Client: The site on my target, a polyketide cyclase/dehydrase/lipid transport protein from Actinomycetes, features a phenylalanine in a loop between strand residues. My starting design is an 87-residue minibinder.

Target: MVDLRLPVRSLRLERIINASVQECFDLSLSVDAHTASMGLSDERAISGVTSGTMKMGESGTWHARHFGLPFRMMSMITAFERPTRFVDEQTRGPFRFGWHEHTLEAQESGATLMVDRVEFKSSLAPLGTTADRVVLDKYMHNLLRQRNDWLKVALAG

Starting design: ELIIRVDQEEDDDRLTITLEFSEDDETLTVRITIPKSGGFTEVGPLDENVNVYPFRITFRDRTFALVVFITEDGVSLQLFEVDDDDQ

In silico complex, binder last:
Amino acid sequence: MVDLRLPVRSLRLERIINASVQECFDLSLSVDAHTASMGLSDERAISGVTSGTMKMGESGTWHARHFGLPFRMMSMITAFERPTRFVDEQTRGPFRFGWHEHTLEAQESGATLMVDRVEFKSSLAPLGTTADRVVLDKYMHNLLRQRNDWLKVALAG
Amino acid sequence: ELIIRVDQEEDDDRLTITLEFSEDDETLTVRITIPKSGGFTEVGPLDENVNVYPFRITFRDRTFALVVFITEDGVSLQLFEVDDDDQ
């Protein structure tokens, strides 16, 4: 089994998007938008909710390629407070634990501050004398940035 | 209970990684030797030059992905359990 003593890794990304909280919330839950936003990793929904918008308690299974290898992750919406907050969690996949909170706050300008908090724990124990997780943390952060950059462009206007 | 042990040895230009998987009296030992230069560069989400060596290892009915990252700052190893590839 995986070494449960590994620390939970946390990532936080903030982005201002020129759209209402309702628009940002609804697009963030779109399976079709997620697929479009993640072209570099060839992500696609393969079972569960495969198109349209996800809601509380719904699950989807995603296929993606990372580092030249195929990965699958099943995740479920476990908190749903439209239009300000939702959470998705890994129910099956490469991590021991995966939790992603999305929060949205209306700004005075009419724009939305989106905050992504991701917490995850490696599935398997650290390797050798030093297992440095910095590369994986950076990779995950940059995938999240790619998605949020796409959302910003998609909702501009 | 699955137990995975990992050791690494390195010289001036090569890295050797030994993994030992064990569960229910079954064991698998995998020994991988790679050059410290080579692999492929994961350019997209990584903003820097990183030599990457991906490996797929099957033990019993479970599949694992070992990814070795080599940077100027050192070596990073990540081991994931993955589902079997389908199409």

Consultant: That is the target's Phe67, which the binder's sheet lies against. Every structure and outcome here comes from computation, and real binding may differ. Each mutant is built on the best design so far, the incumbent, and compared with it.

Client: What happens with phenylalanine in place of the binder's Leu46 and methionine in place of its Phe69?

Consultant: Predicted binding is reduced. Leu46, in a loop, rests against the target's helical Val135 and Tyr139, while Phe69, on a strand, touches target Phe67 and Val135. Both mutations stay hydrophobic, so shape may be the problem, but the mutant cannot be placed reliably.

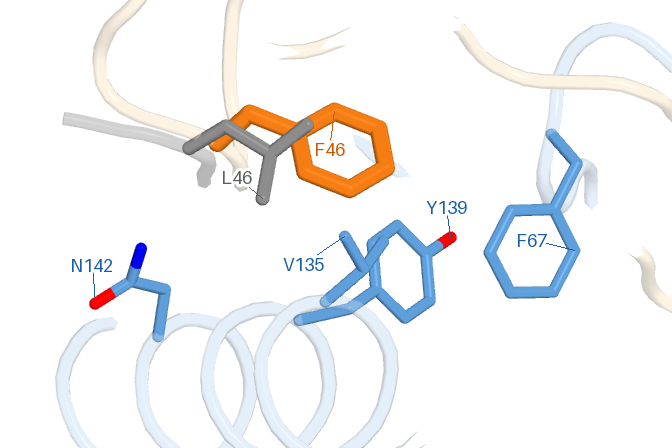
Phenylalanine in place of Leu46 near target Val135 and Tyr139, with the old side chain gray, the new orange and target residues blue. Here and below, any dashes link polar atoms that lie close in one sampled model; the text counts only contacts that most of the models share.

Client: And glutamate in place of the binder's Val67, with methionine in place of Leu79?

Consultant: That is strongly disfavored by the calculation. These strand residues meet target Phe67 and Leu124, respectively. Burying a charge against an aromatic ring is probably costly, though the new pose is uncertain and methionine may contribute.

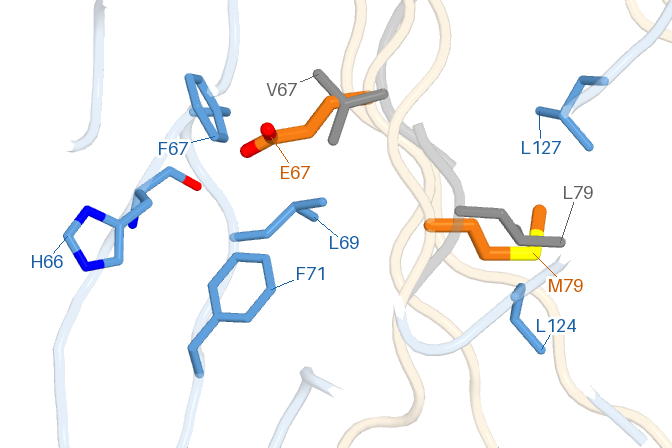
Glutamate in place of Val67 and methionine in place of Leu79, overlaid on the earlier pose near target Phe67 and Leu124.

Client: What about methionine in place of the binder's Phe69 alone?

Consultant: It scores below the incumbent, again without a dependable pose. A flexible chain presumably covers target Phe67 and Val135 less well than a flat ring. This mutation could explain the earlier double mutant's loss, leaving position 46 an open question.

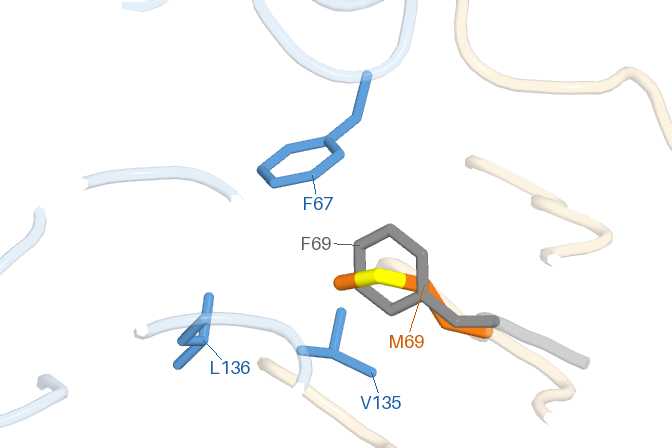
Methionine in place of Phe69, beside target Phe67 and Val135.

Client: Threonine in place of the binder's Val67?

Consultant: It is predicted to bind much more weakly. Threonine has nearly valine's shape but trades a methyl for a hydroxyl. Although the new contacts are unresolved, this and the glutamate result suggest that target Phe67 needs a nonpolar neighbor here.

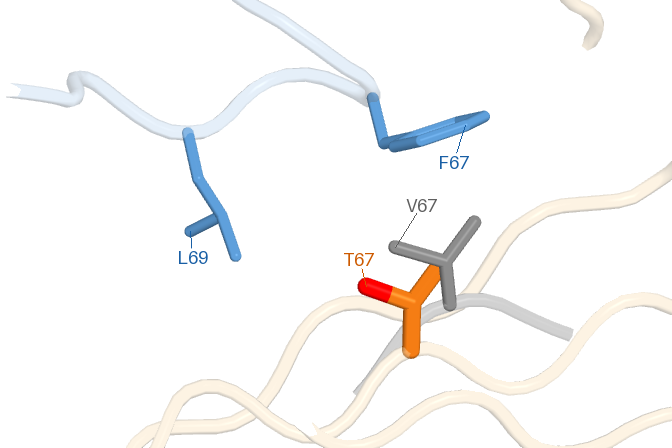
Threonine in place of Val67, near target Phe67 and Leu69.

Client: How about arginine in place of Val82 and glutamate in place of Asp86?

Consultant: The calculation disfavors the pair. In the binder's tail, Val82 touches target Phe71 and Asp86 forms a salt bridge with target Arg72. Arginine may spoil a hydrophobic contact while adding positive charge near Arg72, but no clear pose emerges and neither mutation is isolated.

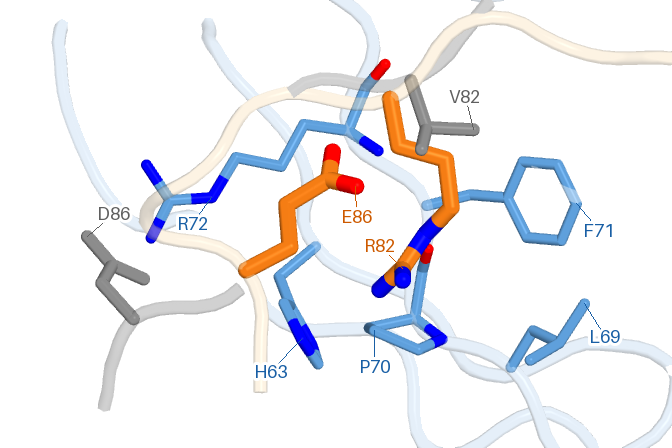
Arginine in place of Val82 and glutamate in place of Asp86, overlaid on the earlier pose near target Phe71 and Arg72.

Client: Isoleucine in place of Pro54?

Consultant: Predicted binding is reduced. This strand proline sits against target Leu69. Its compact ring or its backbone constraint may matter more than added hydrophobic bulk; the mutant's placement is too uncertain to tell.

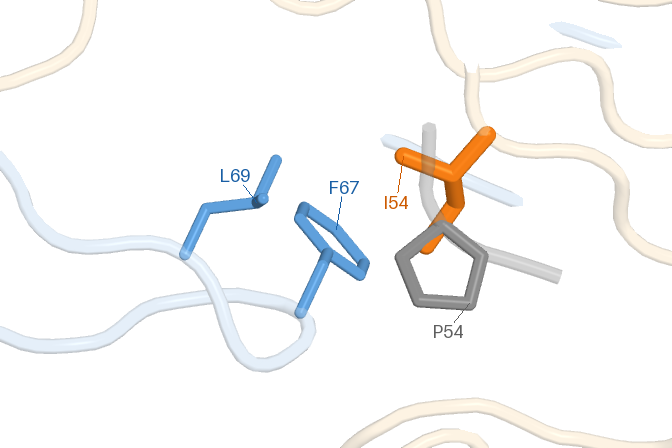
Isoleucine in place of Pro54, near target Phe67 and Leu69.

Client: Arginine in place of Asp47, together with serine in place of Arg56?

Consultant: This mutant scores below the incumbent. The binder's loop residue Asp47 pairs with target Arg145, whereas Arg56, on a strand, only grazes target Pro70. Charge reversal beside Arg145 is a plausible cause, though no trustworthy pose confirms it and serine may share responsibility.

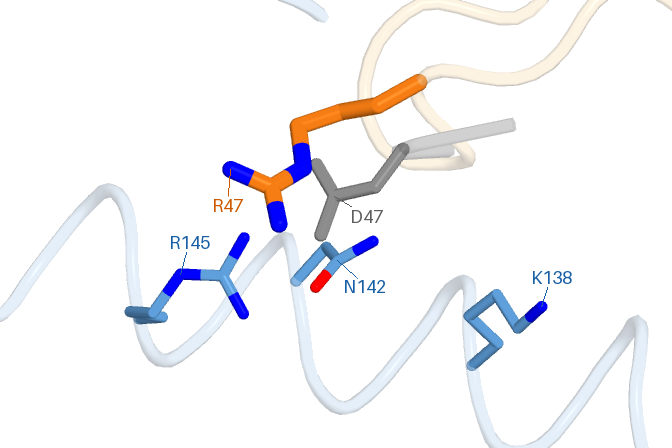
Arginine in place of Asp47, near target Lys138 and Arg145.

Client: Leucine in place of Pro45 and histidine in place of Leu77?

Consultant: Predicted binding is improved, and this becomes the incumbent. Leu45 keeps proline's contacts with target Tyr139 and Leu143 and its backbone hydrogen bond to Asn142, and also reaches target Leu40. On its strand, His77 loses leucine's contact with target Leu127 and finds no stable replacement. Elsewhere, binder Phe40 gains target Gly68, while binder Val6 loosens from Leu127. Fuller coverage of the hydrophobic patch by Leu45 is an attractive explanation, but the mutations come together.

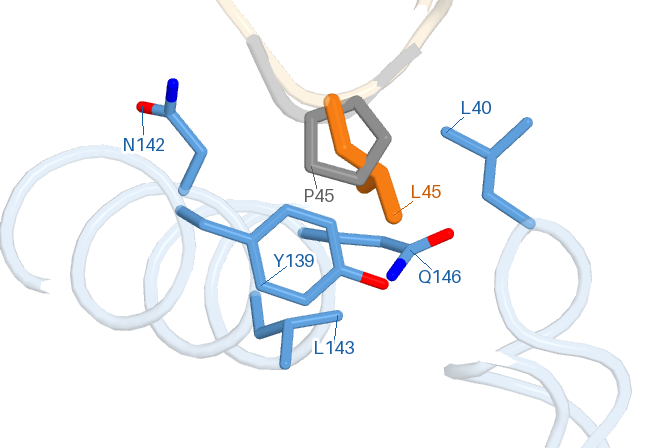
Leucine in place of Pro45, among target Leu40, Tyr139, Asn142 and Leu143.

Client: Proline in place of Glu42 and tyrosine in place of Phe80?

Consultant: The pair is predicted to bind more weakly. Both lie on binder strands. Pro42 contacts target Phe67, which glutamate only brushes at this stage, but binder Phe40 loses target Phe67 and Gly68. Tyr80 keeps target Phe71 and Pro94 while exchanging Phe95 and Leu136 for Ser122. The hydroxyl may suit that hydrophobic pocket poorly, or proline may distort its strand.

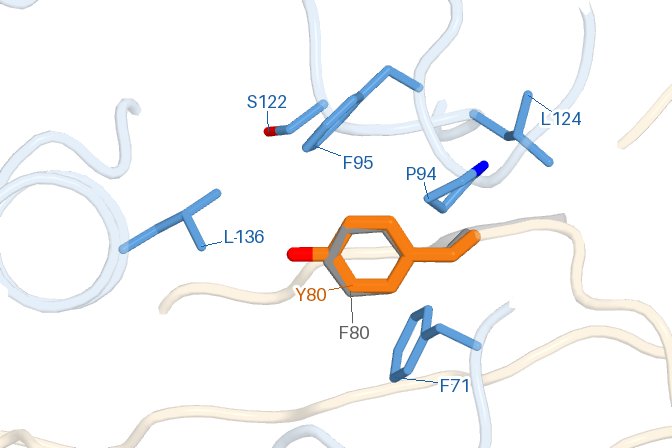
Tyrosine in place of Phe80, among target Phe71, Pro94, Phe95, Ser122 and Leu136.

Client: Leucine in place of Val50 and leucine in place of Phe80?

Consultant: That scores far below the incumbent, with no settled binding arrangement. The binder's loop residue Val50 hardly reaches target Val135, whereas Phe80 nestles among target Phe71, Pro94, Phe95 and Leu136. Underfilling that pocket seems likely, although crowding at position 50 remains possible.

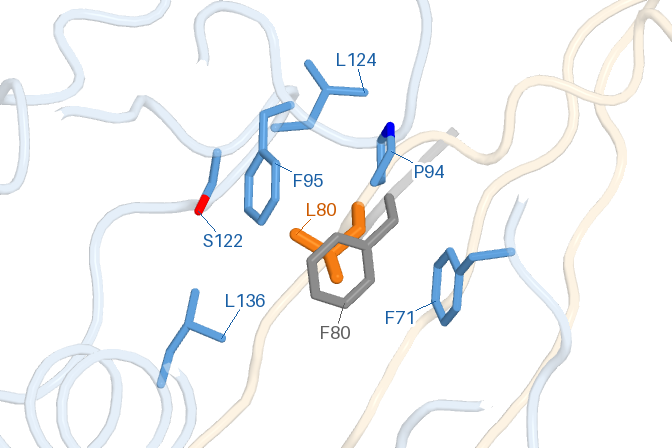
Leucine in place of Phe80, among target Phe71, Pro94, Phe95 and Leu136.

Client: Valine in place of Asp86?

Consultant: It is favored by the calculation and carried forward. Asp86 no longer holds its starting salt bridge in the incumbent and has no lasting target partner. Valine lies against target Pro70, Phe71 and Arg72, apparently giving the tail a hydrophobic foothold, even though binder Phe40 loses target Gly68.

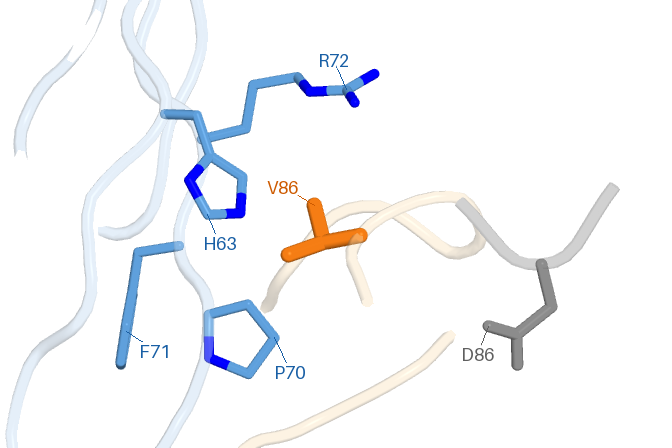
Valine in place of Asp86 near target Pro70, Phe71 and Arg72, with the two binders superimposed.

Client: Glutamate in place of Arg5?

Consultant: Predicted binding is essentially unchanged, so the incumbent stays. Neither side chain at this position on the binder's first strand engages the target consistently, which probably explains the tolerance of reversed charge.

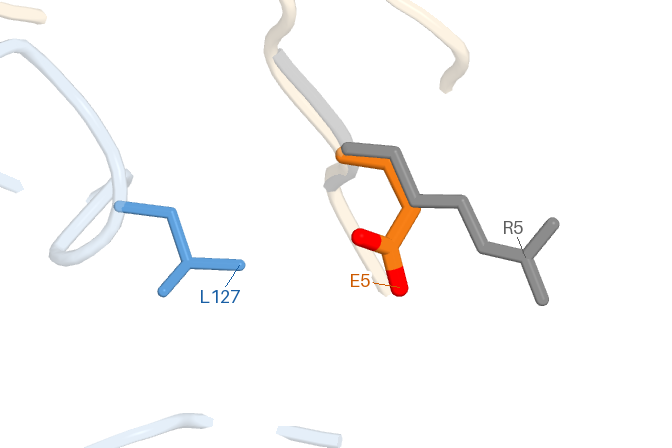
Glutamate in place of Arg5, with target Leu127.

Client: Leucine in place of Val6 and isoleucine in place of Val52?

Consultant: This mutant is predicted to bind more tightly and takes over as incumbent. Where Val6 only skims target Leu127, Leu6 contacts Pro126 and Thr129 and hydrogen-bonds to Leu127, backbone to backbone. Binder Ile4 shifts from target Leu124 to Pro126 and also bonds to Leu127's backbone, while Arg5 settles against Leu127. Ile52, on another strand, keeps valine's contact with target Phe67. Binder Leu46 and Asp47 lose target Phe67 and Lys138, respectively. Pairing the first strand with the target loop may drive the gain, but neither mutation can claim it alone.

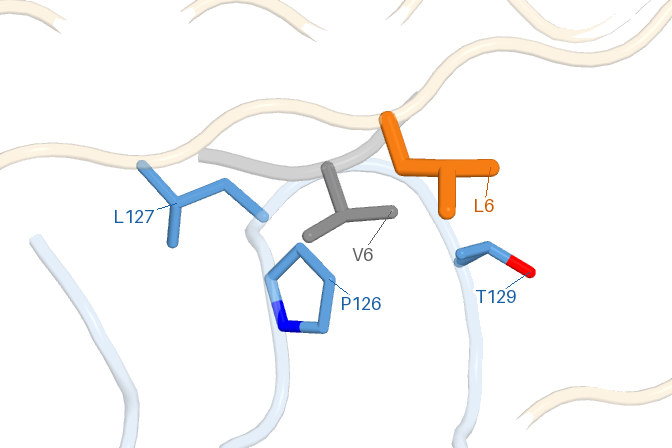
Leucine in place of Val6, beside target Pro126, Leu127 and Thr129.

Client: Valine in place of Leu45?

Consultant: The calculation disfavors it. Valine retains target Leu40, Tyr139, Leu143 and the backbone hydrogen bond, but no longer nestles against Asn142. Farther away, binder His77 loses the contact it has by now with target Pro126, and binder Leu79 loses a hydrogen bond to Ser123. Leucine's longer reach seems to seat the binder better.

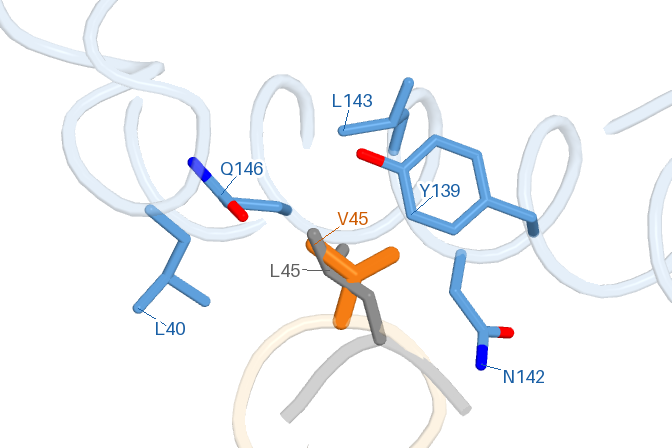
Valine in place of Leu45, among target Leu40, Tyr139, Asn142 and Leu143.

Client: Glutamate in place of Asp12?

Consultant: It scores about level with the incumbent and is not kept. This binder loop position has no persistent target contact with either residue, and the charge is the same.

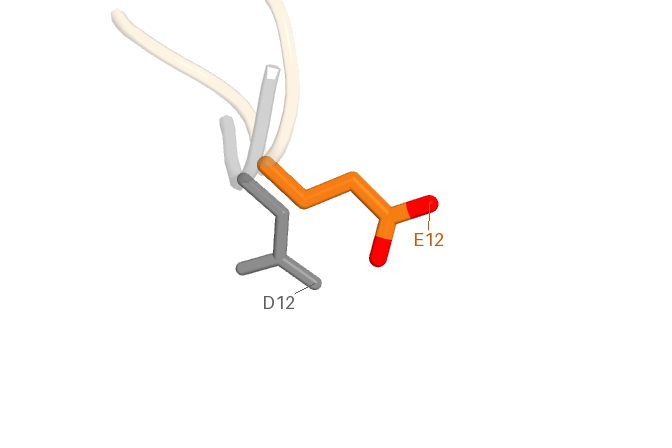
Glutamate in place of Asp12, with no target residue close enough to draw.

Client: Glutamate in place of Arg5 again, now with glutamine in place of Glu42?

Consultant: Predicted binding is about the same, and the incumbent stands. Glu5 touches target Leu127 as arginine does. Glu42 now hydrogen-bonds to the backbone of target Phe67 and leans on both Phe67 and Tyr139. Glutamine preserves the bond and the Tyr139 contact, suggesting that the charge is dispensable. Losing its other contact with Phe67, and that of binder His77 with target Pro126, has little apparent net effect.

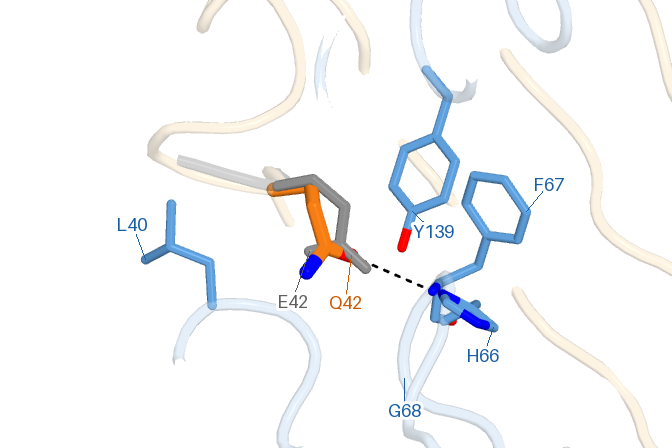
Glutamine in place of Glu42, near target Phe67 and Tyr139.

Client: Aspartate in place of Glu42?

Consultant: Predicted binding is reduced. One carbon shorter, aspartate loses its hold on target Phe67, hydrogen bond included, and scarcely reaches Tyr139. A salt bridge appears between binder Asp47 and target Lys138 but does not compensate. Alongside the glutamine result, this suggests that reach matters more than charge.

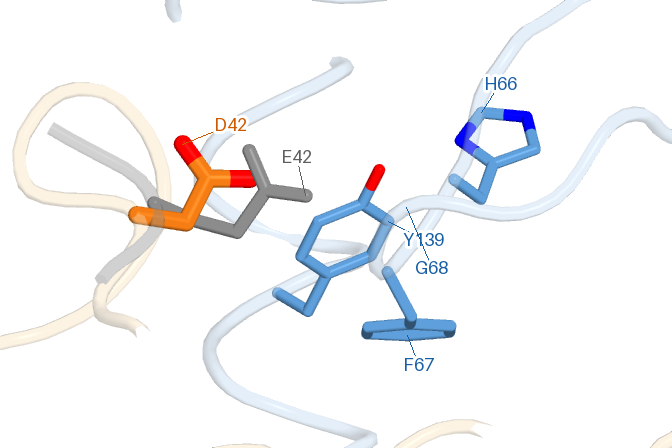
Aspartate in place of Glu42, near target Phe67 and Tyr139.

Client: Which design comes out best overall?

Consultant: The one carrying Leu6, Leu45, Ile52, His77 and Val86. It scores far above the start, and its interface is predicted with confidence. His77 now touches target Pro126, Thr129 and Ala131 and shares a backbone hydrogen bond with Asp132.

Final design: ELIIRLDQEEDDDRLTITLEFSEDDETLTVRITIPKSGGFTEVGLLDENVNIYPFRITFRDRTFALVVFITEDGVSHQLFEVDDDVQ

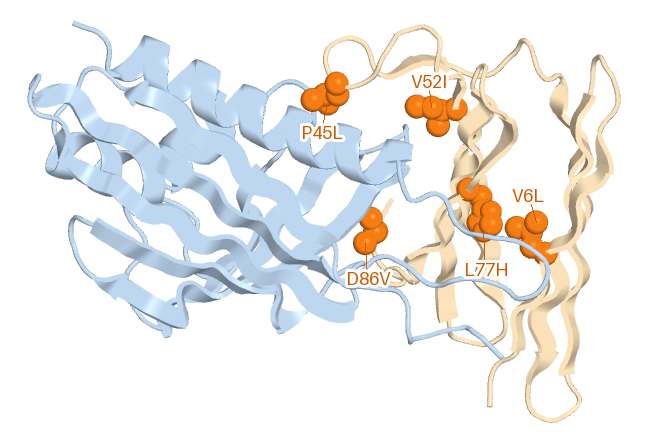
The final complex, with the target pale blue, the binder pale orange and side chains differing from the start as orange spheres.

Client: So what does this target want from a binder?

Consultant: The predictions favor a nonpolar cradle for target Phe67, formed by binder Phe40, Ile52, Val67 and Phe69, with Pro54 against target Leu69. They favor leucine at binder position 45 against target Leu40, Tyr139 and Leu143, and a long hydrogen-bonding side chain, glutamate or glutamine, at 42. Around target Phe71, they favor a small hydrophobic residue at 86 and probably phenylalanine at 80. Binder Ile4, Leu6, His77 and Leu79 add backbone hydrogen bonds along the target loop from Ser123 to Asp132, while positions 5 and 12 tolerate the changes tried.

The calculation disfavors polarity at binder position 67, methionine at 69, isoleucine at 54 and shorter side chains at 42 or 45. Arginine at 47 or 82 and replacements for Phe80 also look worth avoiding, though that evidence comes only from paired mutations.